Single mutations in a nanobody directed at a YlxR domain-containing protein

The surface that the nanobody covered on its target, a YlxR domain-containing protein, was formed from helices, loops and a small part of a strand. It combined a patch of hydrophobic side chains, several of them prolines, with charged residues of both signs. All structures, and all gains and losses described here, were estimated by computation rather than measured.

Target sequence: MEAPTIAQGVRPRRQPQRTCIACRAEQGKRELIRLVRTPEGRVRVDPSGKANGRGAYVHPNRECWEKALRGGTIKNALKITPAVDDIEALRAFGLALPAKEGDSV

Starting nanobody sequence: QVKLEESGGGLVQAGGSLRLSCAASGSISSATNMGWFRQAPGKEREFVADIILNGGSTYYADSVKGRFTIYRDNYKNTVYLQMNSLKPEDTAVYYCNAFNRGDFRVYWGQGTQVTVSS

Residues were numbered sequentially along each chain, without an antibody numbering scheme. Each step made one mutation in the current lead, meaning the best nanobody so far, which at first was the starting design.

The first step, D103K, reversed the charge of a CDR3 residue that only grazed target P47. The mutation was predicted to be harmful, and the variant could not be placed reliably on the target. So slight a contact did not explain this, although a lysine might have been repelled by the binder's own R101 and R105.

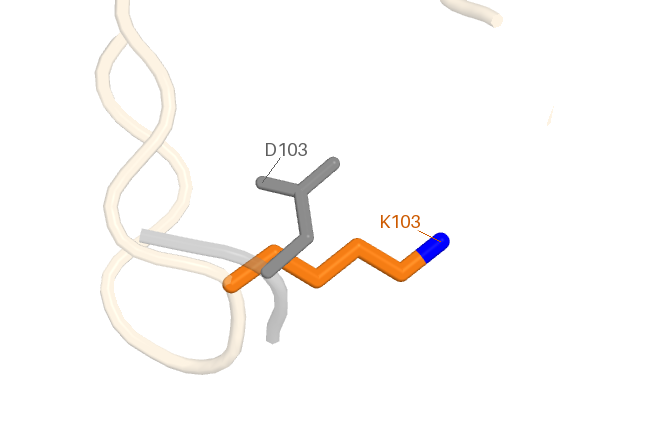
D103K, with the old side chain in gray and the new one in orange; target residues, blue in the close-ups, were too distant to be drawn here. These views use one predicted model apiece and draw its polar contacts as dashes; the text counts only contacts that most of the models share.

F104S put a small polar side chain in place of a CDR3 ring that rested against target E31 and P47. It was predicted to weaken binding greatly. No dependable model of the complex emerged, probably because serine could not cover the surface that the ring had buried.

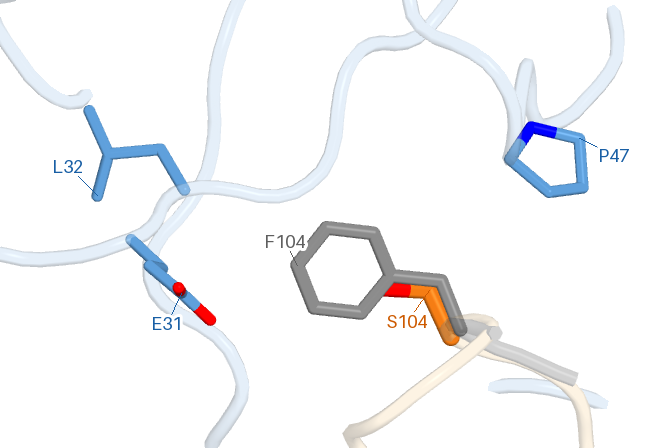
F104S overlaid on the lead's pose, with target E31, L32 and P47.

R101N replaced the CDR3 arginine that formed a salt bridge with target E31. This change was predicted to be very harmful, and it left the binding mode uncertain. Asparagine, being shorter and uncharged, presumably could not stand in for that ion pair.

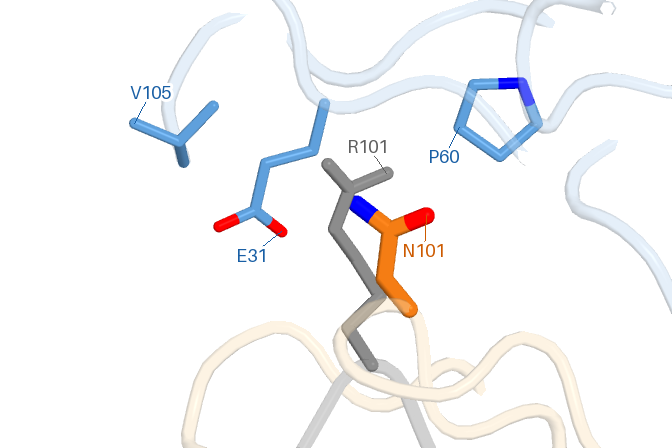
R101N overlaid on the lead's pose, with target E31, P60 and V105.

In CDR1, A31R introduced a long, positively charged side chain where alanine had made no consistent contact with the target. Binding was predicted to weaken sharply, and the nanobody had no well-defined placement. No lost alanine contact could account for this; the new charge may have been poorly suited to this part of the loop.

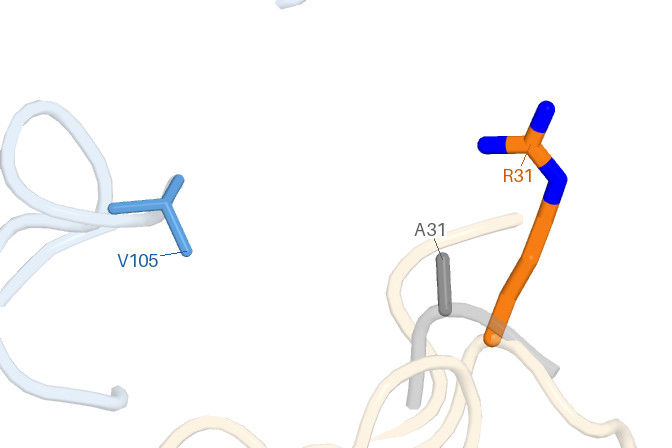
A31R, shown with target V105.

N33W altered a CDR1 residue that hydrogen-bonded to the backbone of target A96 and lay against target P98. The mutation was predicted to do considerable harm, and no trustworthy complex was obtained. A bulky indole was probably unable to reproduce the close approach of the small amide to the target's main chain.

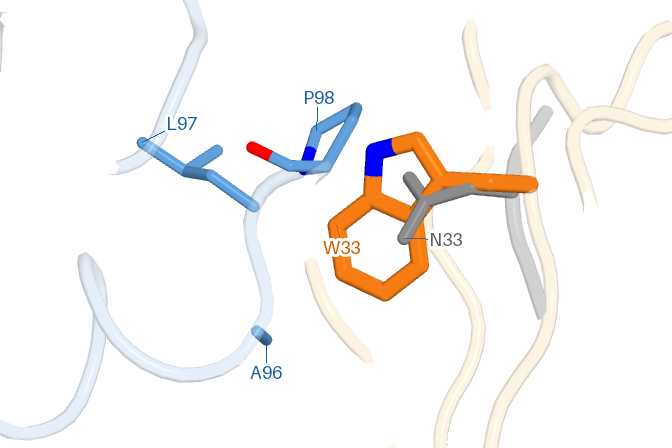
N33W overlaid on the lead's pose, with target A96, L97 and P98.

F99Y added a hydroxyl to the CDR3 phenylalanine nestled among target I33, P60, F93 and L97. It was predicted to weaken binding severely, with the nanobody's orientation left unresolved. These nonpolar side chains likely offered the hydroxyl no hydrogen bond to repay its removal from water.

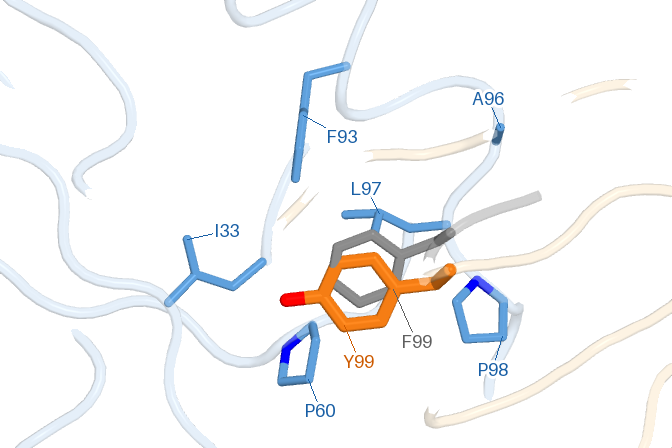
F99Y among target I33, P60, F93, A96, L97 and P98.

D103N returned to the CDR3 aspartate at the fringe of target P47, removing its charge while keeping nearly the same shape. The effect was predicted to be strongly harmful, and the model gave no reliable contacts. The carboxylate may have helped to organize the loop, since its marginal contact with the target offered no explanation.

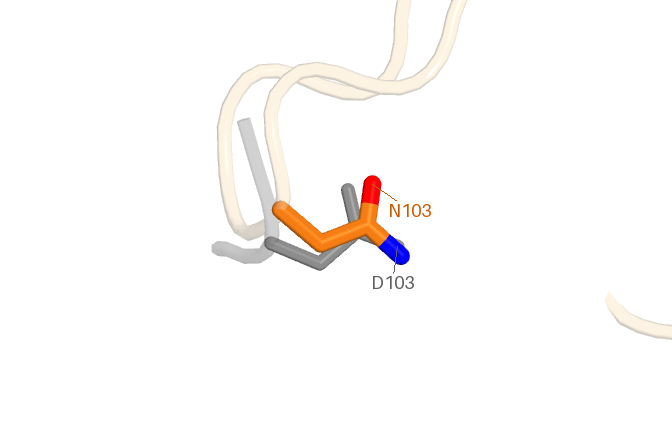
D103N, with no target residue near enough to be drawn.

In CDR2, I52V trimmed one carbon from a side chain that brushed target G102. The mutation was predicted to be helpful, and the variant became the current lead. V52 made only light contact with target P98, but binder F104 gained packing against target R30 and L32. The smaller residue may have let the nanobody settle differently, so that the benefit arose in another loop.

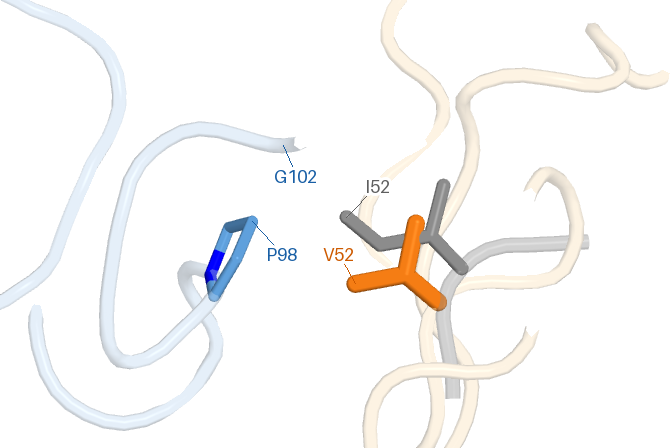
I52V, shown with target P98 and G102.

On the I52V background, F104Y added a hydroxyl to the CDR3 ring, which now sat against target R30, L32, I33 and P47. A large weakening of binding was predicted, and the variant had no credible docked arrangement. Aromatic character alone was apparently insufficient, perhaps because the site could not accept a longer side chain with a polar tip.

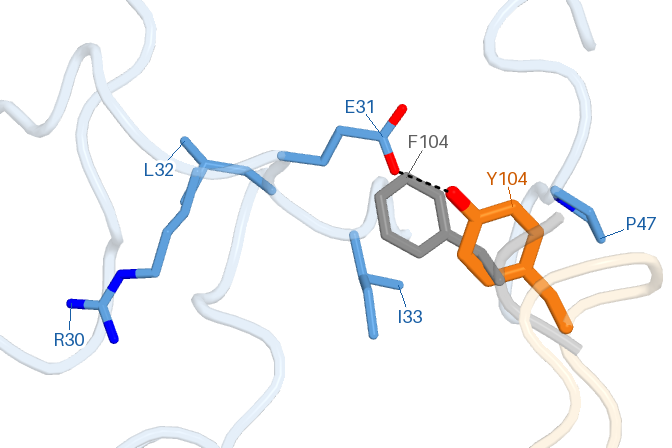
F104Y beside target R30, E31, L32, I33 and P47.

V106F enlarged a CDR3 residue that lay on the helical target residues F93 and A96. It was predicted to be harmful. The phenylalanine kept both partners and reached target L97, while binder F99 gained target P98, but the nanobody shifted. Binder N33 lost its hydrogen bond to the target A96 backbone, framework F37 left target L95, and binder D50 lost its salt bridge to target R62. The extra bulk seemed to buy local packing at the expense of more valuable interactions elsewhere.

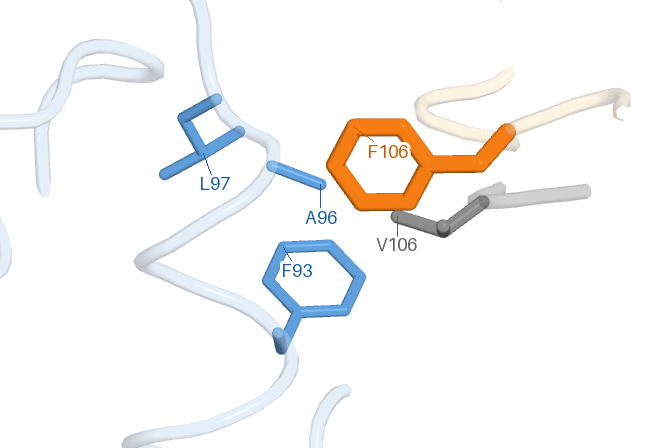
V106F beside target F93, A96 and L97.

R105T exchanged a CDR3 arginine that leaned on target P47 for a short, branched residue. This was predicted to be highly harmful, and the interface could not be modelled with confidence. Threonine may have lacked the reach to cover the proline, or its branching and lack of charge may have altered the loop.

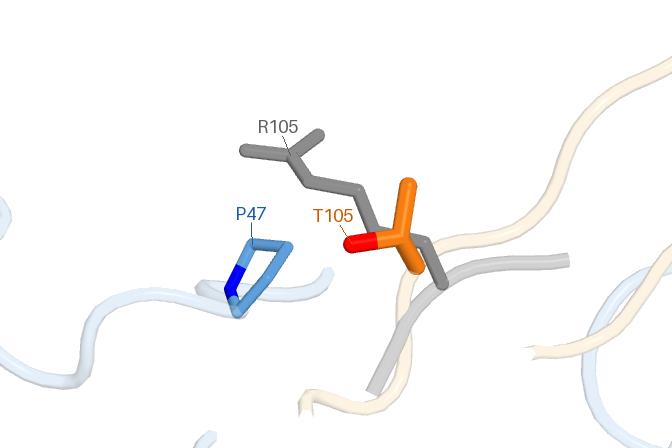
R105T, shown with target P47.

F99W placed a larger ring system at the CDR3 position surrounded by target I33, P60, F93 and L97. Binding was predicted to weaken greatly. Tryptophan retained all of these partners and added target P98, yet the hydrogen bond from binder N33 to the target A96 backbone disappeared. As with V106F, a bigger side chain had probably disturbed the fit of a nearby polar contact.

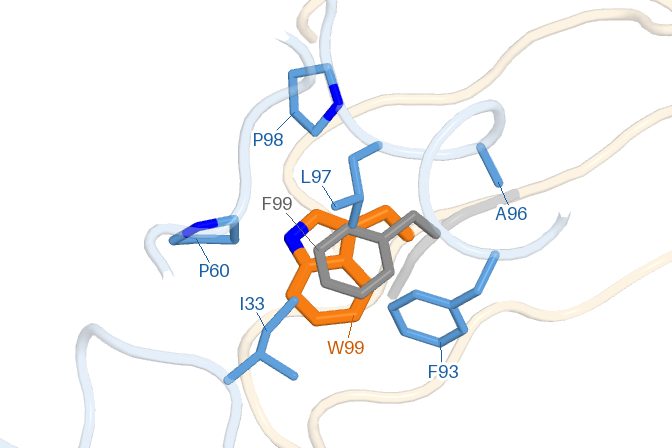
F99W among target I33, P60, F93, A96, L97 and P98.

D50T removed the CDR2 carboxylate that formed the salt bridge with target R62. The mutation was predicted to be very harmful, leaving no clear binding mode. A neutral hydroxyl was likely a poor substitute for a negative charge opposite the arginine.

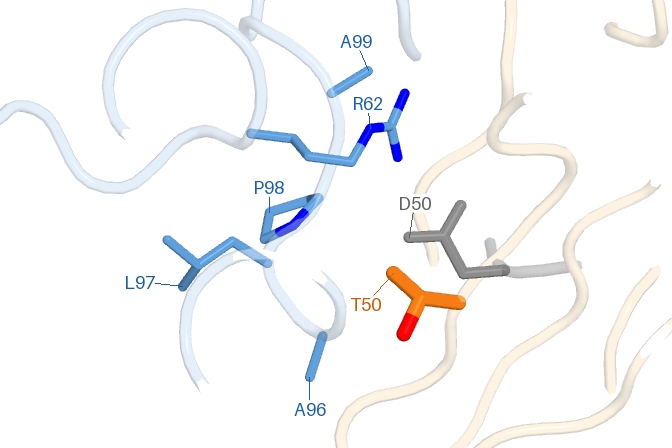
D50T, shown with target R62, A96, L97, P98 and A99.

D50H put an imidazole at the same position, again replacing the partner of target R62. It was predicted to weaken binding markedly, and the nanobody's placement was again doubtful. The results for two different polar replacements suggested that this position needed the charge itself.

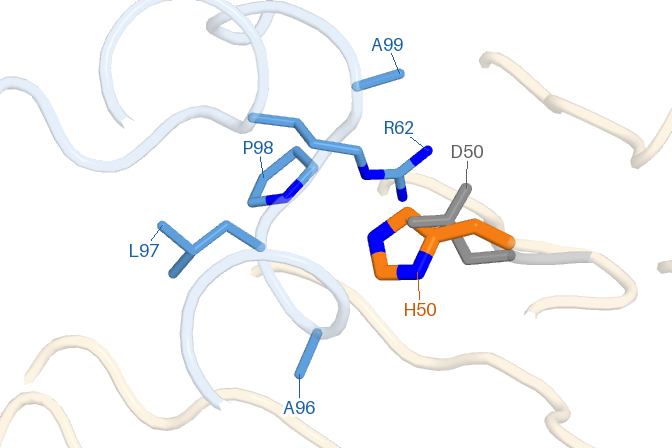
D50H overlaid on the lead's pose, with target R62, A96, L97, P98 and A99.

D103F brought a large hydrophobic ring to the CDR3 position that skimmed target P47. Substantial harm was predicted, with no reliable structure in which to look for new packing. Positive, neutral polar and aromatic replacements had now all fared worse than aspartate, consistent with a role for its charge that direct target contacts did not reveal.

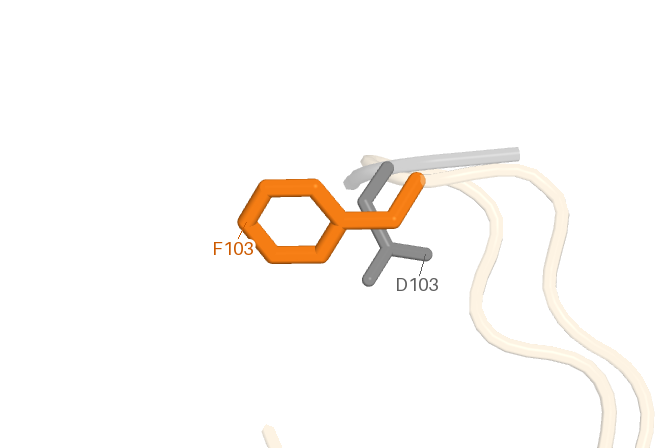
D103F, with no target residue near enough to be drawn.

F99H set a smaller, more polar ring where the CDR3 phenylalanine met target I33, P60, F93 and L97. The change was predicted to be severely harmful, and the complex was poorly defined. Together with the tyrosine and tryptophan variants, this implied a site that selected for both the size and the nonpolar character of phenylalanine.

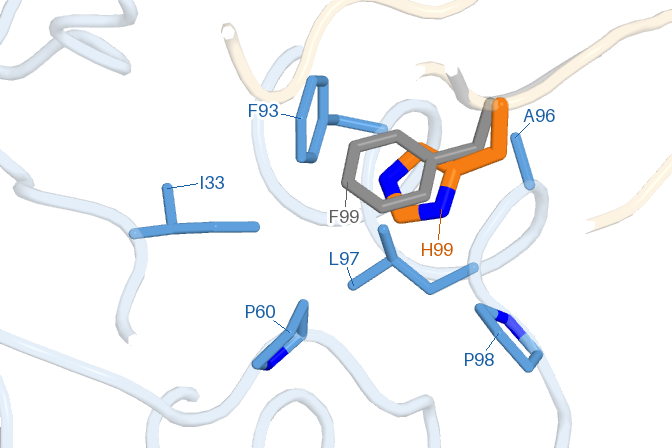
F99H overlaid on the lead's pose, with target I33, P60, F93, A96, L97 and P98.

F104L kept a hydrophobic side chain but removed the ring that contacted target R30, L32, I33 and P47. It was predicted to weaken binding, though less drastically than serine or tyrosine had. Leucine made only glancing contacts with target E31, L32, P47 and F93, and the salt bridge between binder R101 and target E31 was lost. The flat phenyl ring probably both filled this site and held CDR3 in position for that ion pair.

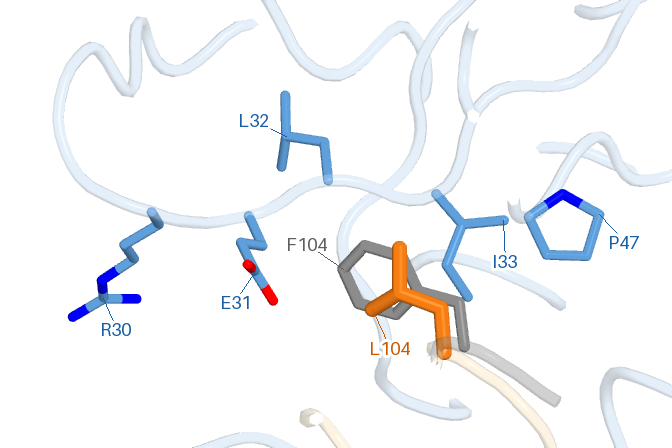
F104L beside target R30, E31, L32, I33 and P47.

T32K introduced a lysine at a CDR1 position with no persistent target contact. It was predicted to strengthen binding and joined I52V in the current lead. K32 had no stable partner on the target either, but binder F99 gained contact with target P98. An indirect effect on the loops was plausible, although that added contact, also seen with V106F and F99W, was no guarantee of improvement.

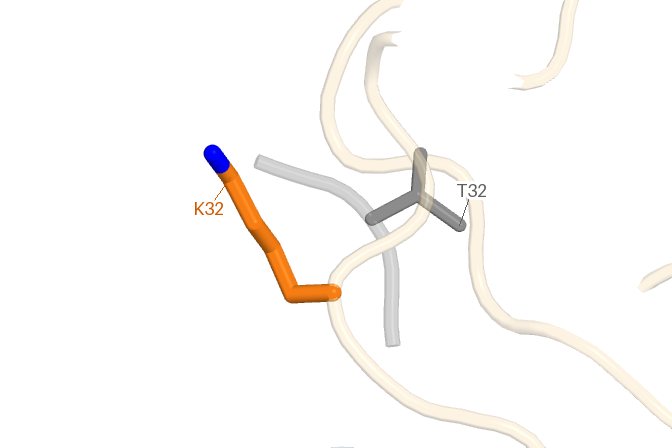
T32K, with no target residue near enough to be drawn.

A31I placed a branched hydrophobic residue at the neighbouring CDR1 position, where alanine still had no lasting contact with the target. The mutation was predicted to be helpful and was kept. I31 likewise made no consistent target contact, so the interface did not explain the gain. Isoleucine may have supported the loop in a way that arginine could not, although the two were tested on different backgrounds.

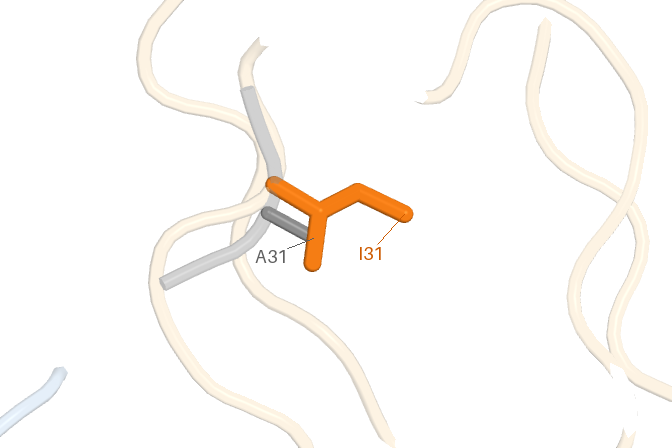
A31I, with no target residue near enough to be drawn.

The best design overall was A31I+T32K+I52V. It was predicted to bind far better than the starting nanobody, and its interface was modelled with confidence.

Final nanobody sequence: QVKLEESGGGLVQAGGSLRLSCAASGSISSIKNMGWFRQAPGKEREFVADIVLNGGSTYYADSVKGRFTIYRDNYKNTVYLQMNSLKPEDTAVYYCNAFNRGDFRVYWGQGTQVTVSS

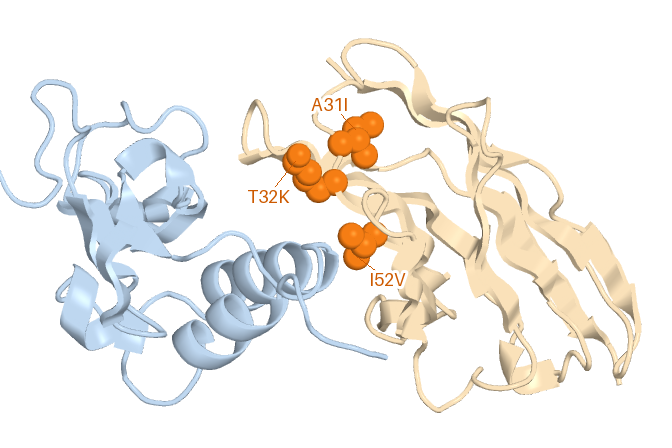
The whole final complex, with the target in pale blue, the nanobody in pale orange and the side chains of A31I+T32K+I52V as orange spheres.

Taken together, the predictions favored a binder that presented two phenylalanines from CDR3. In the final model, F99 lay against target I33, P60, L97 and P98, and F104 against target L32, I33, P47 and P60. Beside them, a compact hydrophobic V106 suited target F93 and A96, and the long R105 side chain covered target P47. The favored polar contacts were an acidic D50 opposite target R62, a basic R101 opposite target E31, and the small N33 amide at the target A96 backbone. Binder D103 was also best retained, despite having little direct contact.

Other contacts were never tested by mutation. Framework F37 met target L95 and A96, framework F47 met target R62, and CDR2 Y59 packed against target A99 and V105 while hydrogen-bonding to the backbone of target D103. Binder E44 lay near the like charge of target E88, at an unknown cost.

The predictions disfavored removing either salt bridge, adding polarity to the two phenylalanines or changing their size, and introducing bulky rings that gained packing while displacing polar contacts. They favored leaving that core intact and adjusting the binder's periphery, with isoleucine rather than alanine or arginine at position 31, lysine at position 32 and the smaller valine at position 52.